# Interface swaps in a nanobody against a YmaF family protein

The target is a YmaF family protein from Bacillota: MQKKYPRIKKVTSSKQAQRHVHEFEGSTKLAEAGADRHNHRFAGVTGQAIRVGNSHVHEIDLNKTDFLNHFHNLKKIRTGPAIPVGNGKHVHFVTGHTTVNDGHQHQFNFATLIQAPLL

The starting nanobody, numbered sequentially along its chain: QVQLVESGGGMVQPGGSLRLSCAASGFTFENIAESWVRRAPGKGPEWVSTILVIVGRTYYADSVKGRFTISRDNAKNTLYLQMNSLKPEDTALYYCARLDYDEDSYDYRYYWGQGTQVTVSS

Predicted starting complex, target first:
């Protein structure tokens, strides 16, 4: 007898359109001193658009960096508002600090790629 | 008190060039992005160009790509738009816009200048 995985609960209403997300990649700023001075790389995808006033933002949560005998997370990071970049396309600026791991944290500044899907 | 002041507009014949400036003063927060937006007579706003200041990426509307160049002089805190090969359809009131980030309040804020007129006619 074969058992199927449970279905993820989903909305069964008549219609709900997919919003959009943004892919991103970046590096943290340097932290620590001397031989321990380093940064980290990361890449990921934002959550769906969250309306804020006349614009929107996205959330990045639990996106970990690369491993260099430790790693950090981008935890509950909110992007800035949409920045138009032509032909209905936009990006978001993202700034903040990673989680504290191995006794330190890193600052980051980056912009997302354009939104997907393009509709 | 913060201020964006556009300048460099004027009347020019088709094929000519102009360089717009947007001087920023009084800003203490981090400059995230700056844009040029134009409004032609009887029309709504049209985005022209954006520079993502911290990451150094630039973007242009298809109608101006290859003819206009956005740039900054960070020492003078001034945004530029070099406009070459001007056409009558470039006639508009040109505004600069600036997006700042206030690290203390975690707020993003947009600011707009009052505009400078560009008129391209024979």

All structures here are predicted, and each effect comes from comparing computed interfaces rather than from measurement.

## Y108H

In the binder's CDR3, Y108 rests against target residues G80, P81 and F93. What happens if histidine takes its place?

The swap is predicted to be very harmful, and the starting design remains the parent sequence. The variant cannot be placed reliably on the target, perhaps because a smaller, more polar ring covers this nonpolar patch poorly.

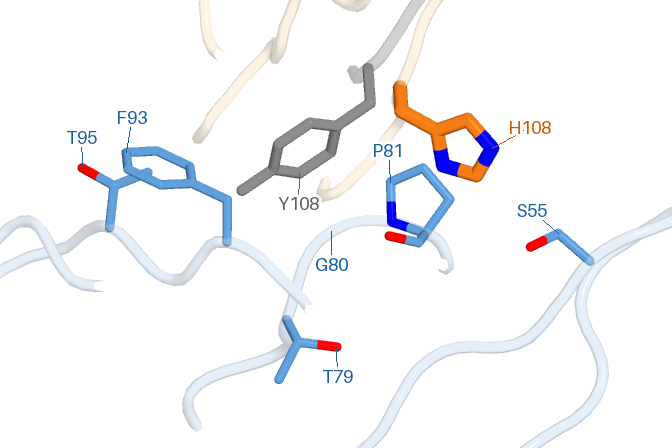
Y108H laid onto the parent's pose, with the old side chain gray, the new one orange and target residues, including G80, P81 and F93, blue. Each close-up shows one of several predicted models, with close polar atoms joined by dashes; some don't hold up in repeat predictions, and the text doesn't count them.

## I54N and Y59I

In CDR2, I54 touches the target's F93 and Y59 its V85. How does the binder fare with asparagine at 54 and isoleucine at 59?

This step is predicted to be strongly harmful and is dropped. No dependable complex emerges. Asparagine brings a polar amide to a hydrophobic contact and isoleucine removes a broad ring, so either could be responsible.

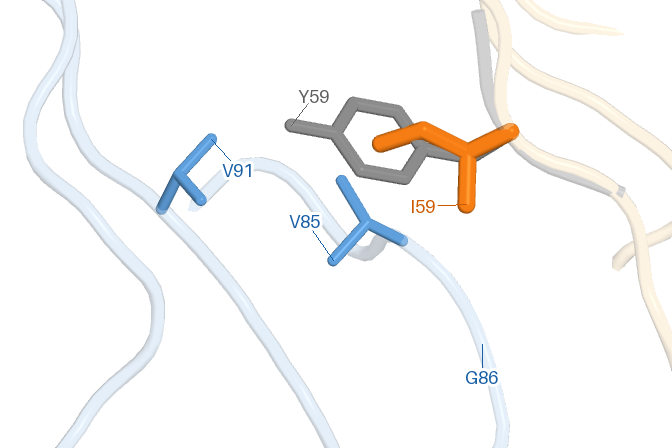
Y59I overlaid on the parent's pose, beside target V85, G86 and V91.

## Y108E

Can glutamate stand in for the binder's Y108 against target G80, P81 and F93?

It is predicted to be very harmful, so tyrosine stays. The binder's position becomes uncertain. A likely reason is that a carboxylate is costly to take out of water, and these target residues offer no positive charge in return.

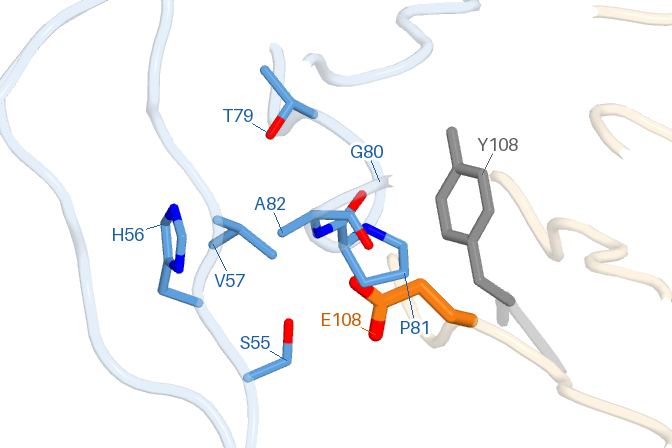
Y108E laid onto the parent's pose, with target residues including T79, G80, P81 and A82.

## I32L and R57I

I32 in CDR1 leans on the target's F93, while R57 in CDR2 hydrogen-bonds to the target backbone at A111 and T112. What follows from leucine at 32 and isoleucine at 57?

The pair is predicted to be harmful, and the parent sequence stands. There is no trustworthy pose to inspect. Isoleucine cannot make arginine's side-chain hydrogen bonds, and leucine branches differently from the residue it replaces, but this step cannot separate the effects.

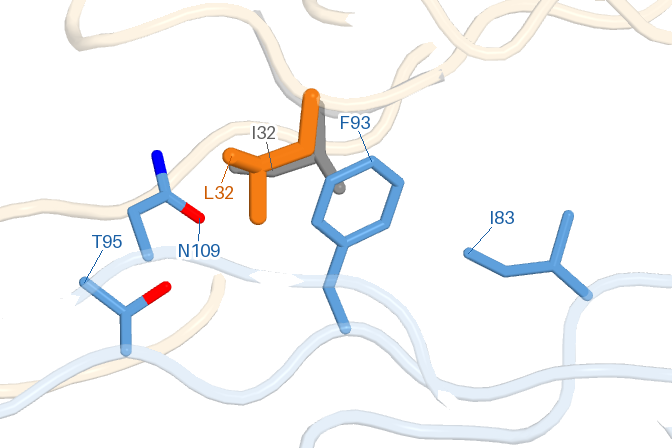
I32L with target I83, F93, T95 and N109.

## Y110T

The binder's Y110, in CDR3, hydrogen-bonds to the backbone of target A82. What does the much shorter threonine do here?

The swap is predicted to be helpful, and T110 enters the parent sequence. It makes no lasting contact with the target, so its contacts do not explain the gain. The old hydrogen bond appears to be dispensable.

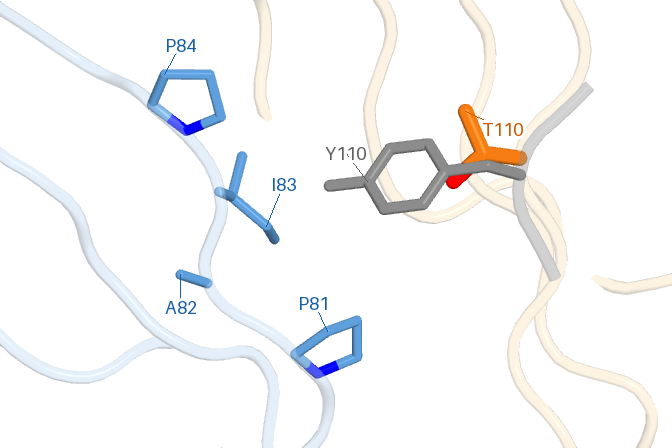
Y110T near target P81, A82, I83 and P84.

## Y108L

Leucine is hydrophobic but has no ring. Does it suit the place where the binder's Y108 meets target G80, P81 and F93?

Y108L is predicted to be very harmful and is not kept. Leucine reaches only P81, and the binder shifts. Its R57 gains hydrogen bonds to the backbone of target A111 and T112, but its A33 leaves target I83, and target P84 loses both the packing of W47 and the hydrogen bond from T50. Tyrosine's broad ring may therefore help seat the whole binder.

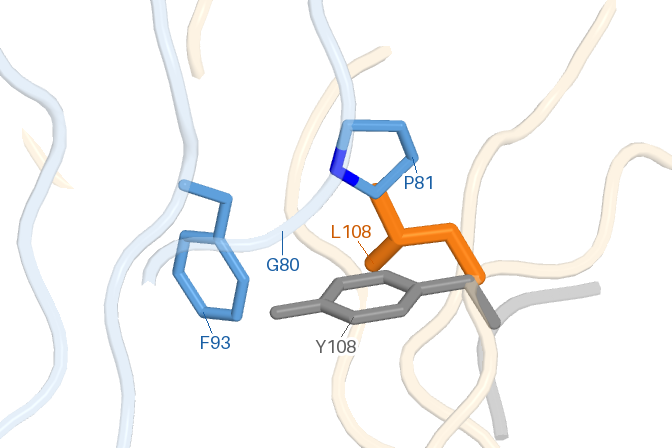
Y108L with target G80, P81 and F93, the old binder laid onto the new pose.

## Y108M

What about methionine, longer and more flexible than leucine, in place of the same tyrosine on target G80, P81 and F93?

This swap is predicted to be harmful, though less so than leucine, and Y108 remains. Methionine also holds only P81, and the pose moves with the same gains and losses elsewhere, plus a contact between binder I32 and target I83. Flexibility may soften the damage without replacing a flat aromatic surface.

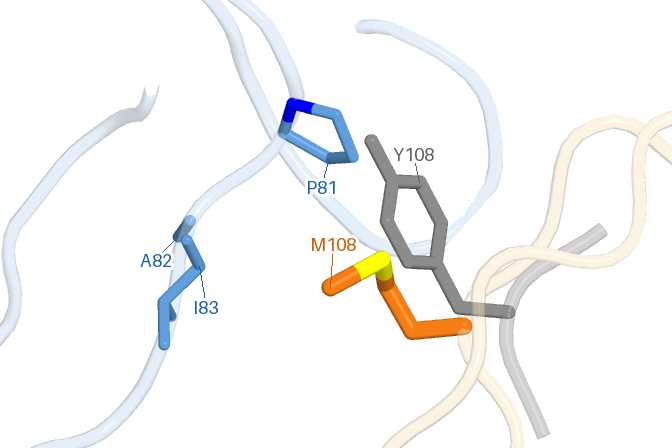
Y108M with target P81, A82 and I83, the old binder superimposed on the new pose.

## I54L and Y108H

The binder's I54 and Y108 both touch target F93, and Y108 also covers G80 and P81. How do leucine at 54 and histidine at 108 work together?

The combination is predicted to be severely harmful and is set aside. It yields no reliable placement. Histidine alone was very damaging earlier and could account for this, leaving the effect of I54L unknown.

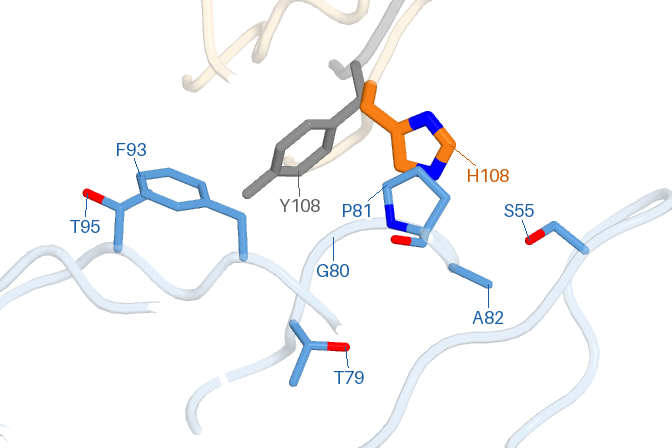
Y108H from the paired variant, laid onto the parent's pose near target G80, P81, F93 and T95.

## A33Y

The small A33 of CDR1 sits against the target's I83. What comes of putting a tyrosine there?

The prediction is that it is very harmful, so alanine stays. The binder finds no well-defined position. Alanine probably allows a close approach to I83 that leaves no room for a ring.

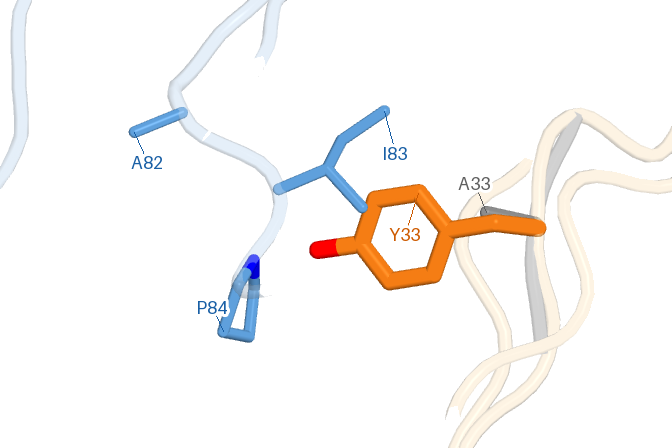
A33Y overlaid on the parent's pose at target A82, I83 and P84.

## L52Y

L52 in CDR2 lies against target I83 and V91. How does tyrosine compare on this hydrophobic surface?

It is predicted to be highly harmful, and the parent sequence is unchanged. The modelled complex is too uncertain to show new contacts. Plausibly, a long, rigid, hydroxyl-tipped side chain does not fit the space that leucine fills.

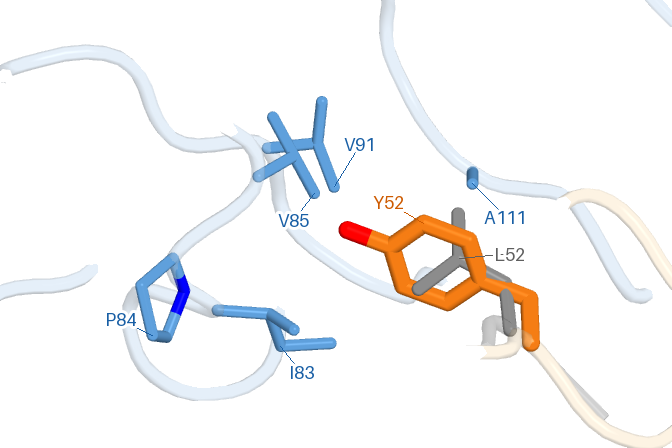
L52Y laid onto the parent's pose among target I83, P84, V85, V91 and A111.

## Y59L and L99F

The binder's Y59 contacts target V85, and its L99, in CDR3, contacts target P81 and I83. What if 59 trades its ring for leucine while 99 becomes phenylalanine?

Together they are predicted to be very harmful, and neither is retained. No convincing pose results. Lost coverage of V85 and crowding near P81 and I83 are both possible causes.

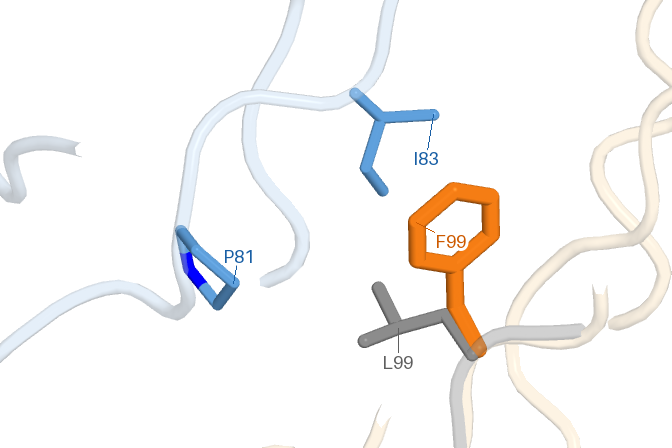
L99F overlaid on the parent's pose beside target P81 and I83.

## L99D and Y101S

Within CDR3, L99 meets target P81 and I83, and Y101 meets target T95. What is the effect of aspartate at 99 with serine at 101?

This step is predicted to be strongly harmful and is discarded. The binder's placement is again unresolved. A charge against proline and isoleucine is a reasonable suspect, although serine's share cannot be separated out.

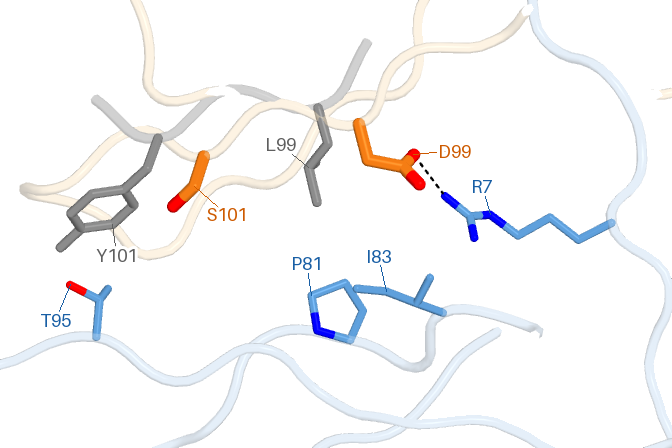
L99D and Y101S with target R7, P81, I83 and T95.

## Y101L

Suppose the binder's Y101, which rests on target T95, changes alone to leucine. Which way does the prediction go?

Y101L is predicted to be helpful and joins T110 in the parent sequence. Leucine only grazes target F93 and T95, and the hydrogen bond from framework D62 to target N87 disappears. These contacts offer no clear reason for the improvement, though a smaller side chain might let CDR3 settle more easily.

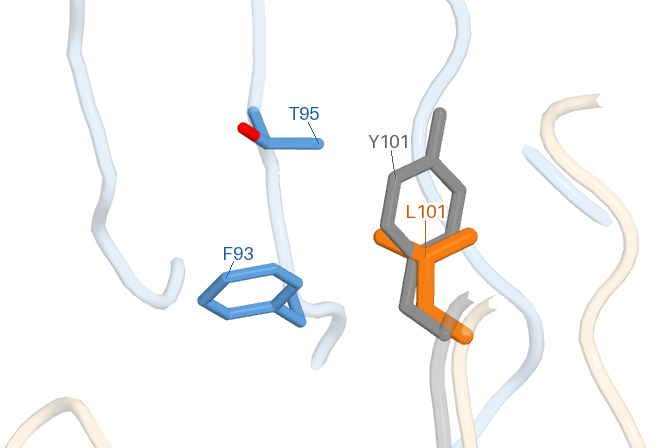
Y101L beside target F93 and T95.

## L52Q

Glutamine is close to leucine in size. Can it take over from the binder's L52 on target I83 and V91?

The swap is predicted to be very harmful, so L52 stays. No reliable arrangement forms, possibly because the amide lacks hydrogen-bond partners on these side chains. Taken with L52Y, this suggests that the site needs both a compact shape and nonpolar chemistry.

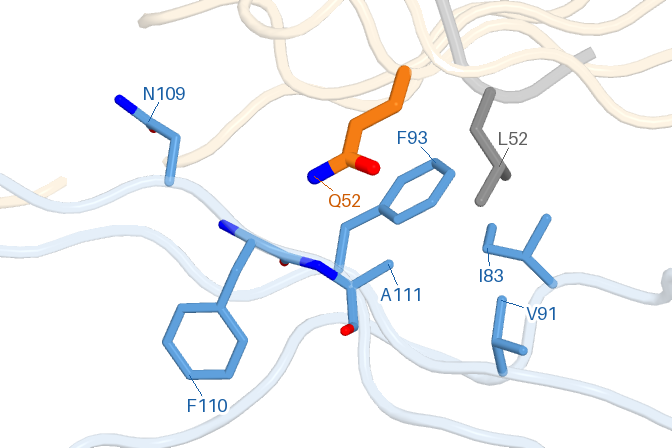
L52Q with target residues including I83, V91 and F93.

## T50L

T50, in the binder's CDR2, hydrogen-bonds to the backbone of target P84. What happens when leucine replaces this small polar residue in largely hydrophobic surroundings?

Leucine is predicted to be severely harmful and is not adopted. It merely brushes target I83, and the pose shifts, parting binder A33 from target I83, W47 from P84 and L99 from P81. The missing hydroxyl and the extra bulk may both contribute.

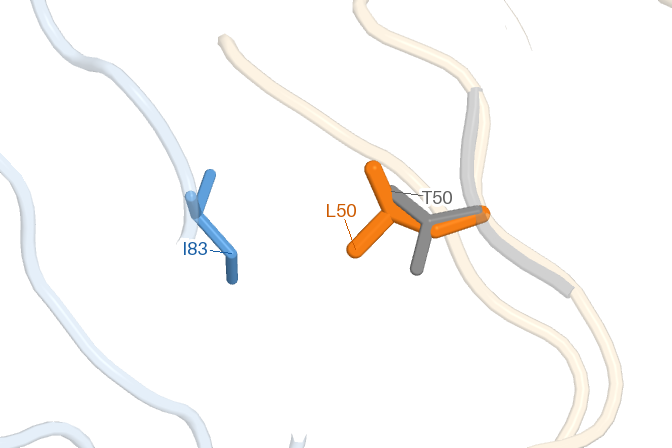
T50L at target I83, the old binder laid onto the new pose.

## I32L and Y108M

The binder's I32 shares target F93 with Y108, which also spans G80 and P81. How does leucine at 32 pair with methionine at 108?

The pair is predicted to be very harmful, leaving the parent sequence as it is. In a shifted pose, L32 meets target I83 and M108 meets P81 and A82, so neither holds F93. Binder W47 gains target N87 and R57 bonds to the backbone of target T112, but A33 loses target I83, W47 no longer packs against P84, and T50 loses its bond there. The setback exceeds that of Y108M alone, but the parent has also changed, so I32L cannot simply be blamed.

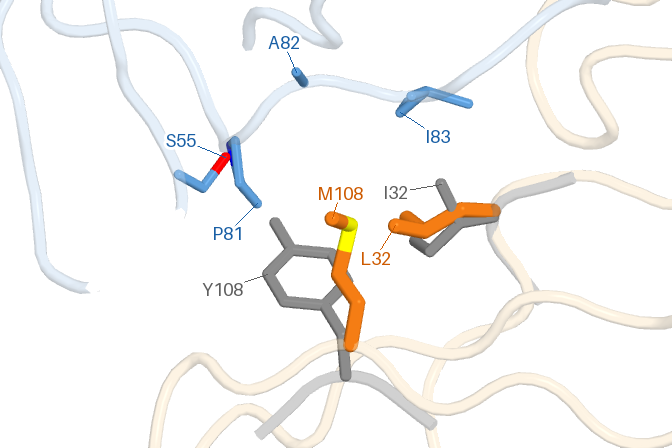
Y108M and I32L with target S55, P81, A82 and I83, the old binder laid onto the new pose.

## V55I and D102N

In the parent sequence, V55 of CDR2 touches target F93, F110 and A111, while D102 of CDR3 has no persistent target contact. What do isoleucine at 55 and asparagine at 102 bring?

This step is predicted to be helpful, and both swaps are carried forward. I55 lies against F93 and F110 but no longer A111, and N102 still has no regular partner on the target. The larger side chain may fit the aromatic residues better, or removing a charge may suit the loop, but neither swap is tested alone.

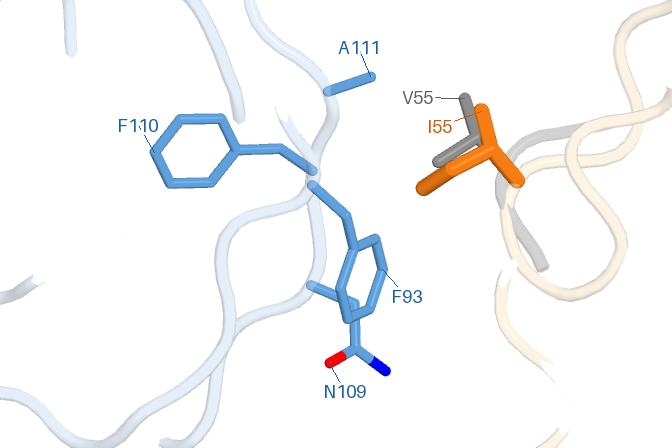
V55I with target F93, N109, F110 and A111.

## V55I, Y101L, D102N and Y110T together

The best design of the series carries these four swaps, has a confidently predicted interface and ranks far above the start.

Its sequence is: QVQLVESGGGMVQPGGSLRLSCAASGFTFENIAESWVRRAPGKGPEWVSTILVIIGRTYYADSVKGRFTISRDNAKNTLYLQMNSLKPEDTALYYCARLDLNEDSYDYRTYWGQGTQVTVSS

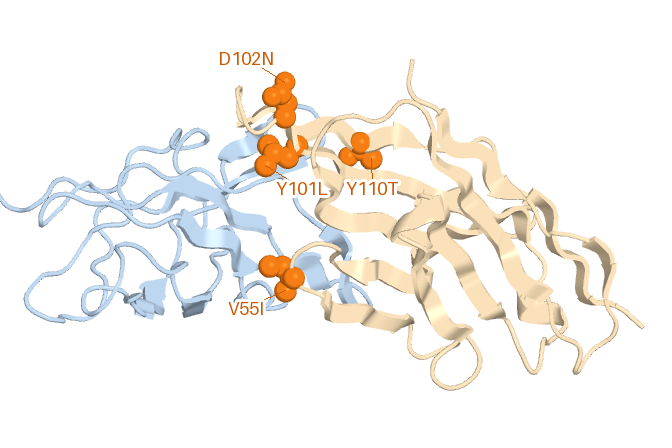
The whole final complex, with the target pale blue, the binder pale orange and the side chains changed by V55I, Y101L, D102N and Y110T as orange spheres.

What, then, does this target want from a binder? The predictions favor closely fitted, mostly nonpolar cover for its strand residues I83, V85, V91 and F93 and the loop at G80 and P81. On the binder, single swaps make the clearest case for tyrosine's broad ring at 108, a small residue at 33, a compact aliphatic one at 52, and threonine at 50 to bond with the backbone of target P84.

Binder I32, I54, I55, Y59 and L99 extend the hydrophobic contact, although their preferences rest only on paired swaps. Framework W47 lies along target P84, V85 and G86 and is never varied. At the margins, the predictions favor leucine at 101 and threonine at 110 over tyrosine, even at the cost of a contact.

They disfavor extra bulk at 33, 50 and 52, a polar side chain at 52, and every tested replacement of Y108, whether charged, polar or aliphatic. New hydrogen bonds at the edge are not predicted to make up for a shift that loosens the binder's hold on target I83 and P84.